Side-chain changes in a nanobody against a bacterial response regulatory domain

The target is a bacterial response regulatory domain-containing protein.

Target sequence: MAKILIAEDEIDISFIVETVLVKTGYAVITAFDGETALAKALAEKPDLILLDIMMPKMDGFTVNSKLKENPETKDIKVLIMTAKGGMKGLFDLEKKYAVNGYMEKPFQVNMLLDKVKEVLEGKK

Starting nanobody, numbered sequentially rather than by an antibody scheme: EVQLVESGGGLVQAGGSLRLSCAASGSTFDIYAMGWYRQAPGKQRVVVASIFDDGDIKYSNSVKGRFTISRDNAKNTVYLQMNSLKPEDTAVYYCWLITGTVRLYWGQGTQVTVSS

Backbone model:
Amino acid sequence: MAKILIAEDEIDISFIVETVLVKTGYAVITAFDGETALAKALAEKPDLILLDIMMPKMDGFTVNSKLKENPETKDIKVLIMTAKGGMKGLFDLEKKYAVNGYMEKPFQVNMLLDKVKEVLEGKK
Amino acid sequence: EVQLVESGGGLVQAGGSLRLSCAASGSTFDIYAMGWYRQAPGKQRVVVASIFDDGDIKYSNSVKGRFTISRDNAKNTVYLQMNSLKPEDTAVYYCWLITGTVRLYWGQGTQVTVSS
């Protein structure tokens, strides 16, 4: 069973995403700031991190960079959640920091589920 | 745009029963899930029961076999039948609703107090 870390500081969004993913059958871990997200990624080794860019303590760009720079976490799949369009290109500037997918807010439940499945299965 | 109105809370002796109701009203919306969570004094809130648009139901382990969630789709109302109540069930119970467009609505909460 795939394990997903939700890194999202907005409690309502985190609650919704957790509810949807747990219902689908994923194991879910939550973090409400970037520093906690990094710590839990290392400790729990999730298959996927669903990563908001705008978080307190450490933004999602920095979280992704640190995950990619650490051999223990560099292979964790990263799906970005963002309200800011056009951010995809910023992660693609260097292959080392490329992410596995993007999802723009607001989104629909079906879009979340399709994208998570797509990323976990190795599609782009 | 969506309002949730809870009712049915109160004071009951251990071993007793209560039925909570939560009616959803407002604009047209697609309901993905409705449910209940509770928050006891000094504790974090926990999800009690969830009912999904495909009919799937999930309960926390602490209430399985004692609580039953149900939904009347014609009235957009969710119910929580709480049997064999324990003092540990004492909490404020909140109704919640998730739409297919990833919006979350909460009720104002209703107090349930179980005396020993």

All structures here are computed, and every statement about binding is a prediction from a modeled interface, not a measurement.

1. W96L and G100F, both in the binder's CDR3, together come out behind the starting design in the prediction. W96 lies against target F15, whereas leucine finds no steady partner. Binder V47, I98 and L104 also lose F15, although Y37 gains it. F100 keeps the backbone hydrogen bond to target V109 and adds packing there. Disturbed packing around F15 is a plausible cost, but neither change is tested alone.

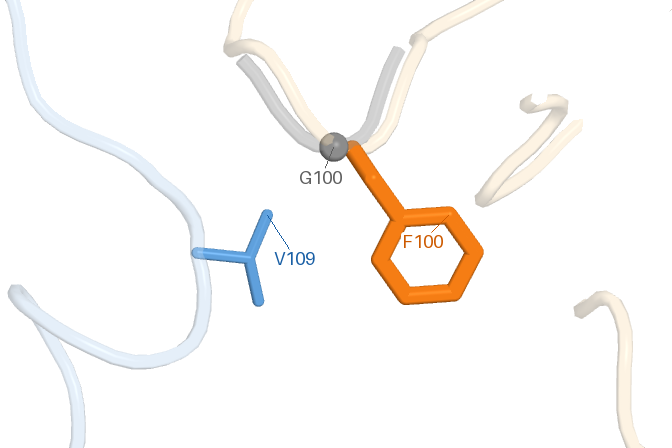
G100F beside target V109, with the old side chain in gray, the new one in orange and the target in blue. In every panel, a dashed line is a polar contact in that particular model; some don't hold up in repeat predictions, and the text doesn't count them.

2. F52I, in CDR2, is strongly disfavored by the calculation. The phenylalanine ring rests on target T19 and K23, and with isoleucine the nanobody cannot be placed reliably. A shorter, branched side chain probably cannot replace that flat surface.

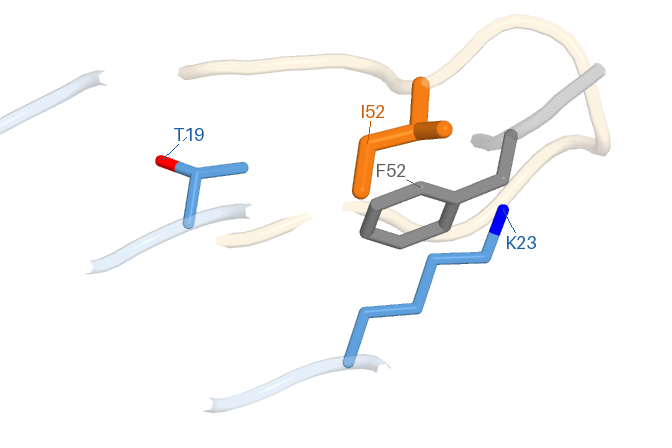
F52I with target T19 and K23.

3. D54R, in CDR2, is predicted to be very damaging. D54 forms a salt bridge with target K23, while the variant has no dependable pose. Placing a positive charge beside the lysine likely turns attraction into repulsion.

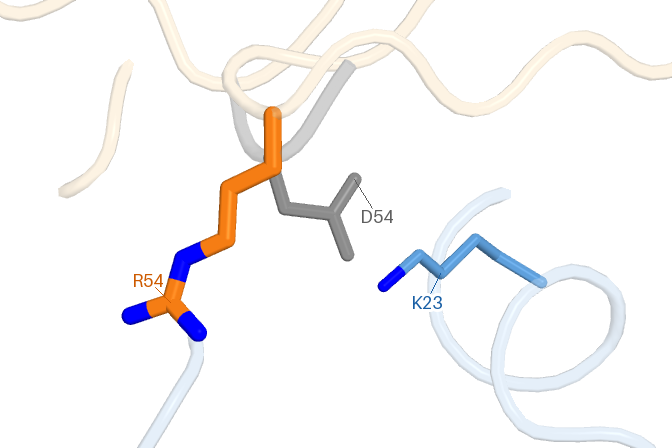
D54R next to target K23.

4. Pairing F52I with the CDR3 change L104V leaves the variant far behind in the prediction. L104 normally contacts target D12, F15 and I16, but the new complex is too uncertain to read. Since F52I alone has a similar effect, this says little about valine.

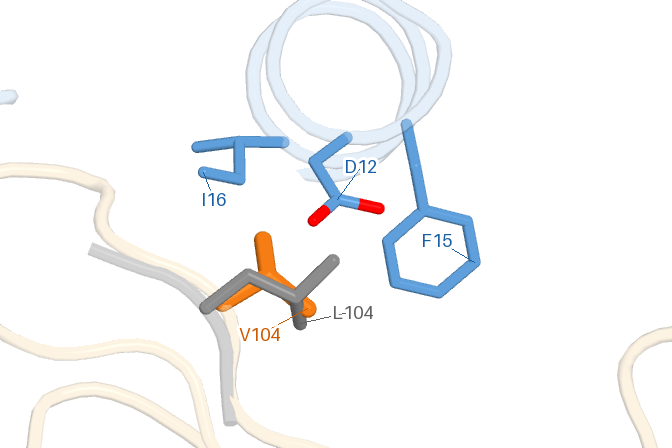
L104V with target D12, F15 and I16, the variant overlaid on the earlier design's pose.

5. K58L in CDR2 and G100N in CDR3 are jointly favored by the calculation, and this variant becomes the working design. K58 only grazes target V22 and K23, whereas leucine packs against K23, perhaps suiting its hydrocarbon stem while removing a like charge. N100 retains the backbone hydrogen bond to target V109. The pair gains despite losing the hydrogen bond from binder W106 to target D12.

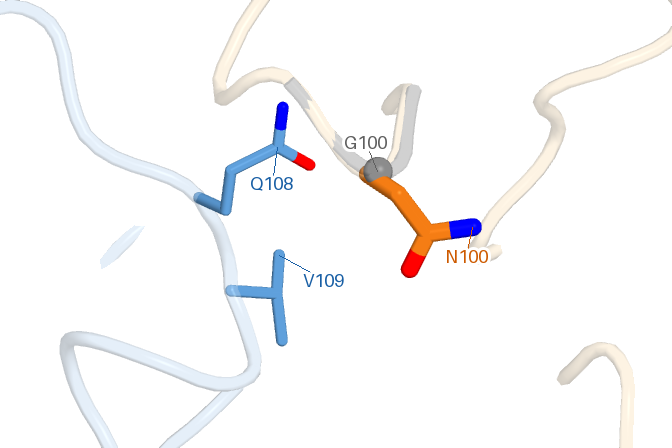
G100N near target Q108 and V109.

6. Y32F in CDR1, with W96I and V102I in CDR3, comes out behind the working design in the prediction. F32 keeps target V20 and V109 and adds K23, and I102 adds V109. However, position 96 loses target F15, as do binder V47 and I98, while framework Y37 and R45 pick it up. The resemblance to variant 1 suggests that tryptophan organizes this patch, though its role is not isolated.

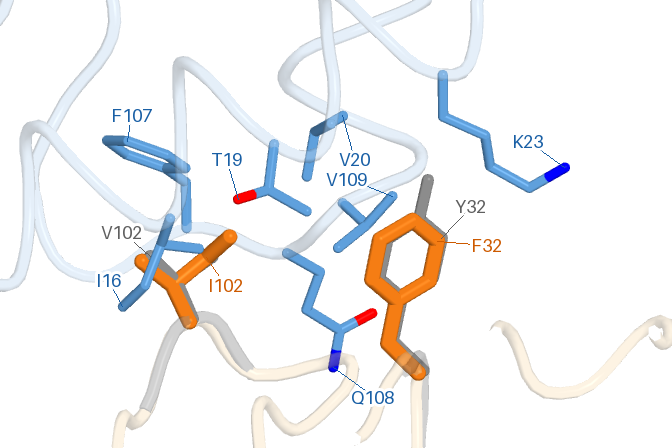
V102I and Y32F among target I16, T19, V20, K23, F107, Q108 and V109.

7. T101S, in CDR3, is predicted to be tolerated, with no clear gain, and is not kept. Either side chain only brushes target F107 and Q108, so threonine's methyl group seems to matter little. Binder W96 gains contact with target T19 without evident benefit.

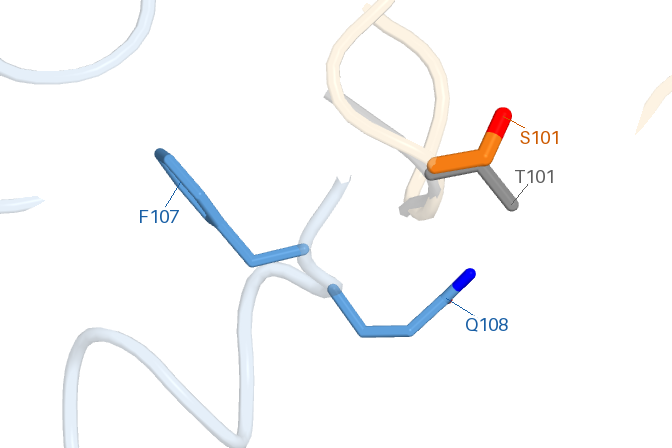
T101S beside target F107 and Q108.

8. F52W, in CDR2, falls far behind in the prediction. Tryptophan keeps target T19 and K23 and also reaches V20, but binder I98 loses target F15. The larger ring may displace neighboring packing, so touching more of the target need not mean fitting it better.

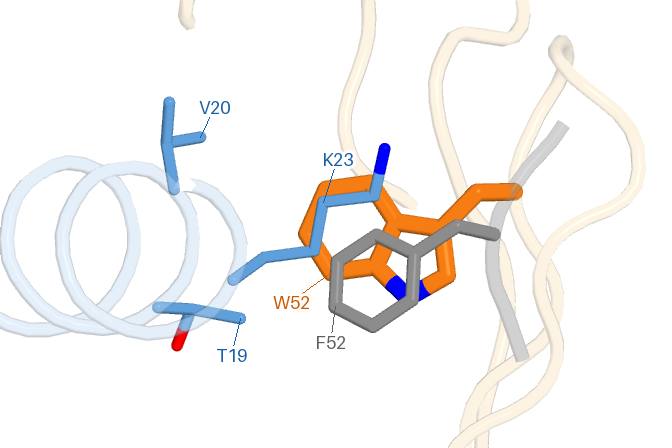
F52W with target T19, V20 and K23.

9. D56S, in CDR2, comes out about level in the calculation, and D56 stays. Aspartate packs against target K23 and forms a salt bridge with it, while serine hardly reaches it. This bridge appears dispensable, possibly because binder D54 already pairs with the same lysine.

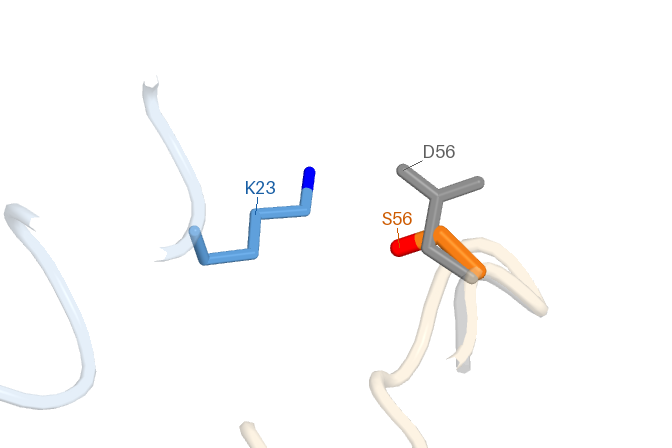
D56S next to target K23.

10. I31T in CDR1, with T99L and T101S in CDR3, is predicted to be advantageous, and all three enter the working design. Before and after, position 31 has no steady target contact, 99 skims target V109, and 101 skims F107 and Q108. The contacts do not explain the gain.

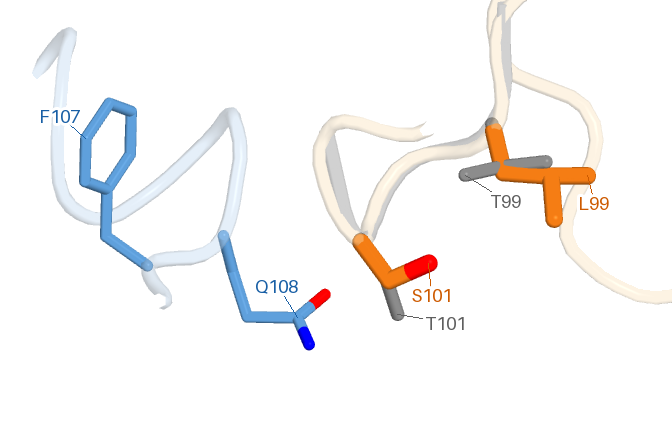
T101S and T99L with target F107 and Q108.

11. F52V and D56A, both in CDR2, are heavily disfavored by the calculation. They remove the ring that covers target T19 and K23 and one charge partner of K23, and no reliable complex emerges. Given variants 2 and 9, loss of the ring is the likelier cause.

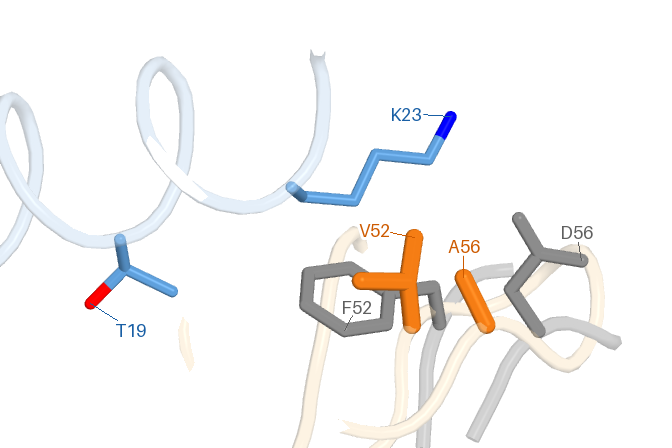
F52V and D56A beside target T19 and K23.

12. L58D in CDR2 with S101A in CDR3 is predicted to be highly damaging. Aspartate gives up leucine's packing on target K23 and forms no steady contact in return, despite its complementary charge. Position 101 remains marginal to target F107 and Q108. The lost packing may be responsible, but the changes are not separated.

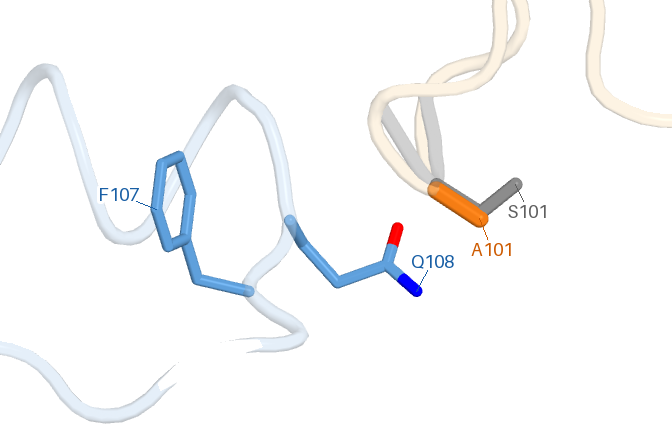
S101A near target F107 and Q108.

13. I98F, in CDR3, ends up far behind in the prediction. Isoleucine fits against target F15, I16 and T19, whereas phenylalanine contacts I16, T19 and V20 and leaves F15. Both are hydrophobic, so shape appears to be what matters on this helix.

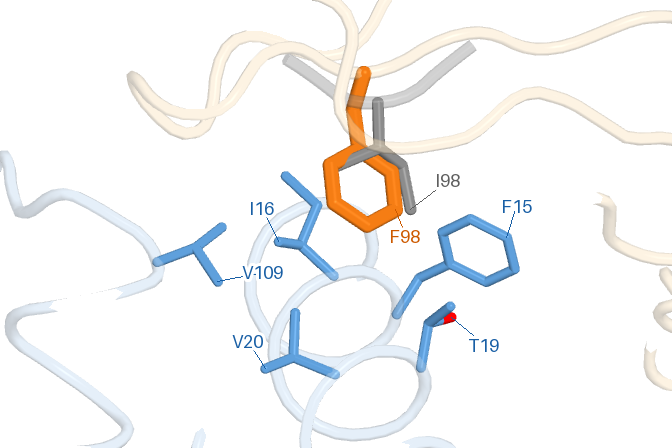
I98F among target F15, I16, T19, V20 and V109.

14. N100G and S101T, which restore two starting CDR3 residues, are disfavored by the calculation. The backbone hydrogen bond to target V109 and the glancing contacts with F107 and Q108 persist, so the contacts offer no explanation. Because the exchange at 101 is neutral in variant 7, glycine's flexibility is a possible cause.

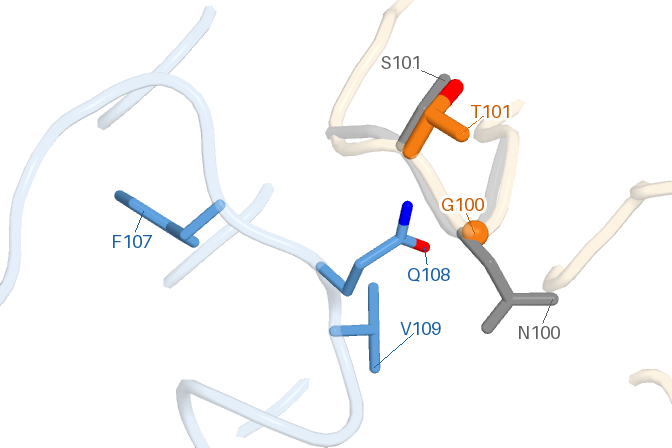
N100G and S101T with target F107, Q108 and V109.

15. D56K, in CDR2, is predicted to be tolerated, about even with the working design, and is not adopted. Lysine still packs against target K23 and replaces the salt bridge with a hydrogen bond to its backbone. That may offset the charge reversal, which fares very differently at binder position 54.

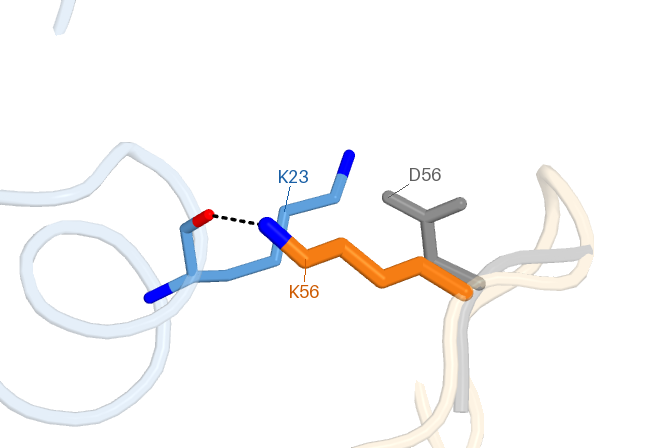
D56K next to target K23.

16. V102M, in CDR3, comes out ahead in the prediction and joins the working design. Methionine keeps valine's contacts with target I16, F107 and Q108 and adds V109. Its long, flexible side chain probably fits this largely hydrophobic site more fully. Isoleucine reaches the same residues in variant 6, but the accompanying changes obscure its effect.

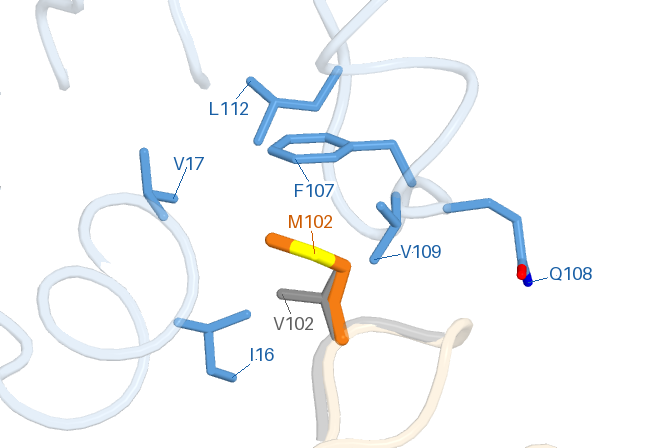
V102M among target I16, V17, F107, Q108, V109 and L112.

17. L58G in CDR2, with I98E and R103E in CDR3, is predicted to be severely damaging. Glycine loses target K23, and E98 keeps I16 but loses F15 and T19. Position 103 only grazes target I16 either way. Binder M102 gains target V17 and V20, which apparently cannot make up for lost packing and a charge placed in a hydrophobic patch.

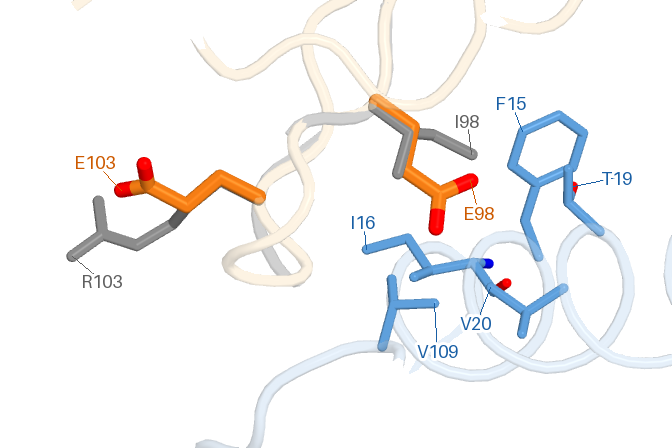
I98E and R103E with target F15, I16, T19, V20 and V109.

18. D56S in CDR2 with R103P in CDR3 is strongly disfavored by the calculation. Serine again largely lets go of target K23, and position 103 stays at the fringe of target I16. As D56S alone is tolerated in variant 9, suspicion falls on proline, which restricts the backbone and may distort the loop.

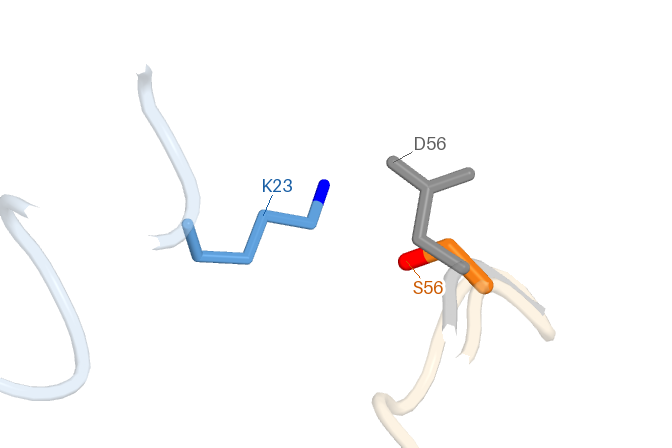
D56S beside target K23.

The best design overall is variant 16, which carries I31T, K58L, T99L, G100N, T101S and V102M. It comes out far ahead of the start in the prediction, with a confidently modeled interface.

Final sequence: EVQLVESGGGLVQAGGSLRLSCAASGSTFDTYAMGWYRQAPGKQRVVVASIFDDGDILYSNSVKGRFTISRDNAKNTVYLQMNSLKPEDTAVYYCWLILNSMRLYWGQGTQVTVSS

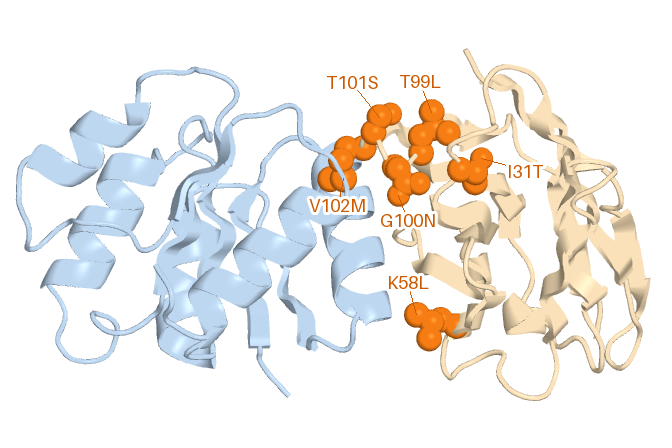
The final complex, with the target in pale blue, the binder in pale orange and side chains that differ from the start as orange spheres.

Against this target, the predictions favor closely fitted hydrophobic cover for the helix bearing F15, I16 and T19. Binder W96, I98 and L104 supply it, with framework V47 and W106, the latter also hydrogen bonding to target D12 in the final model. Around target V109, they favor methionine at binder position 102, alongside Y32 and the backbone hydrogen bond from N100. T31, L99 and S101 are favored only as a group, with no clear contact role.

Around target K23, the preferred binder arrangement is phenylalanine at 52, aspartate at 54 and leucine at 58, although L58, like N100, is never tested alone. Position 56 is permissive, accepting serine or lysine. The calculations argue against smaller aliphatic residues or a larger ring at 52, a positive charge at 54 and phenylalanine at 98. More tentatively, since the evidence comes from combined changes, they disfavor shrinking W96, replacing L58 with aspartate or glycine, putting a charge at 98 and introducing proline at 103.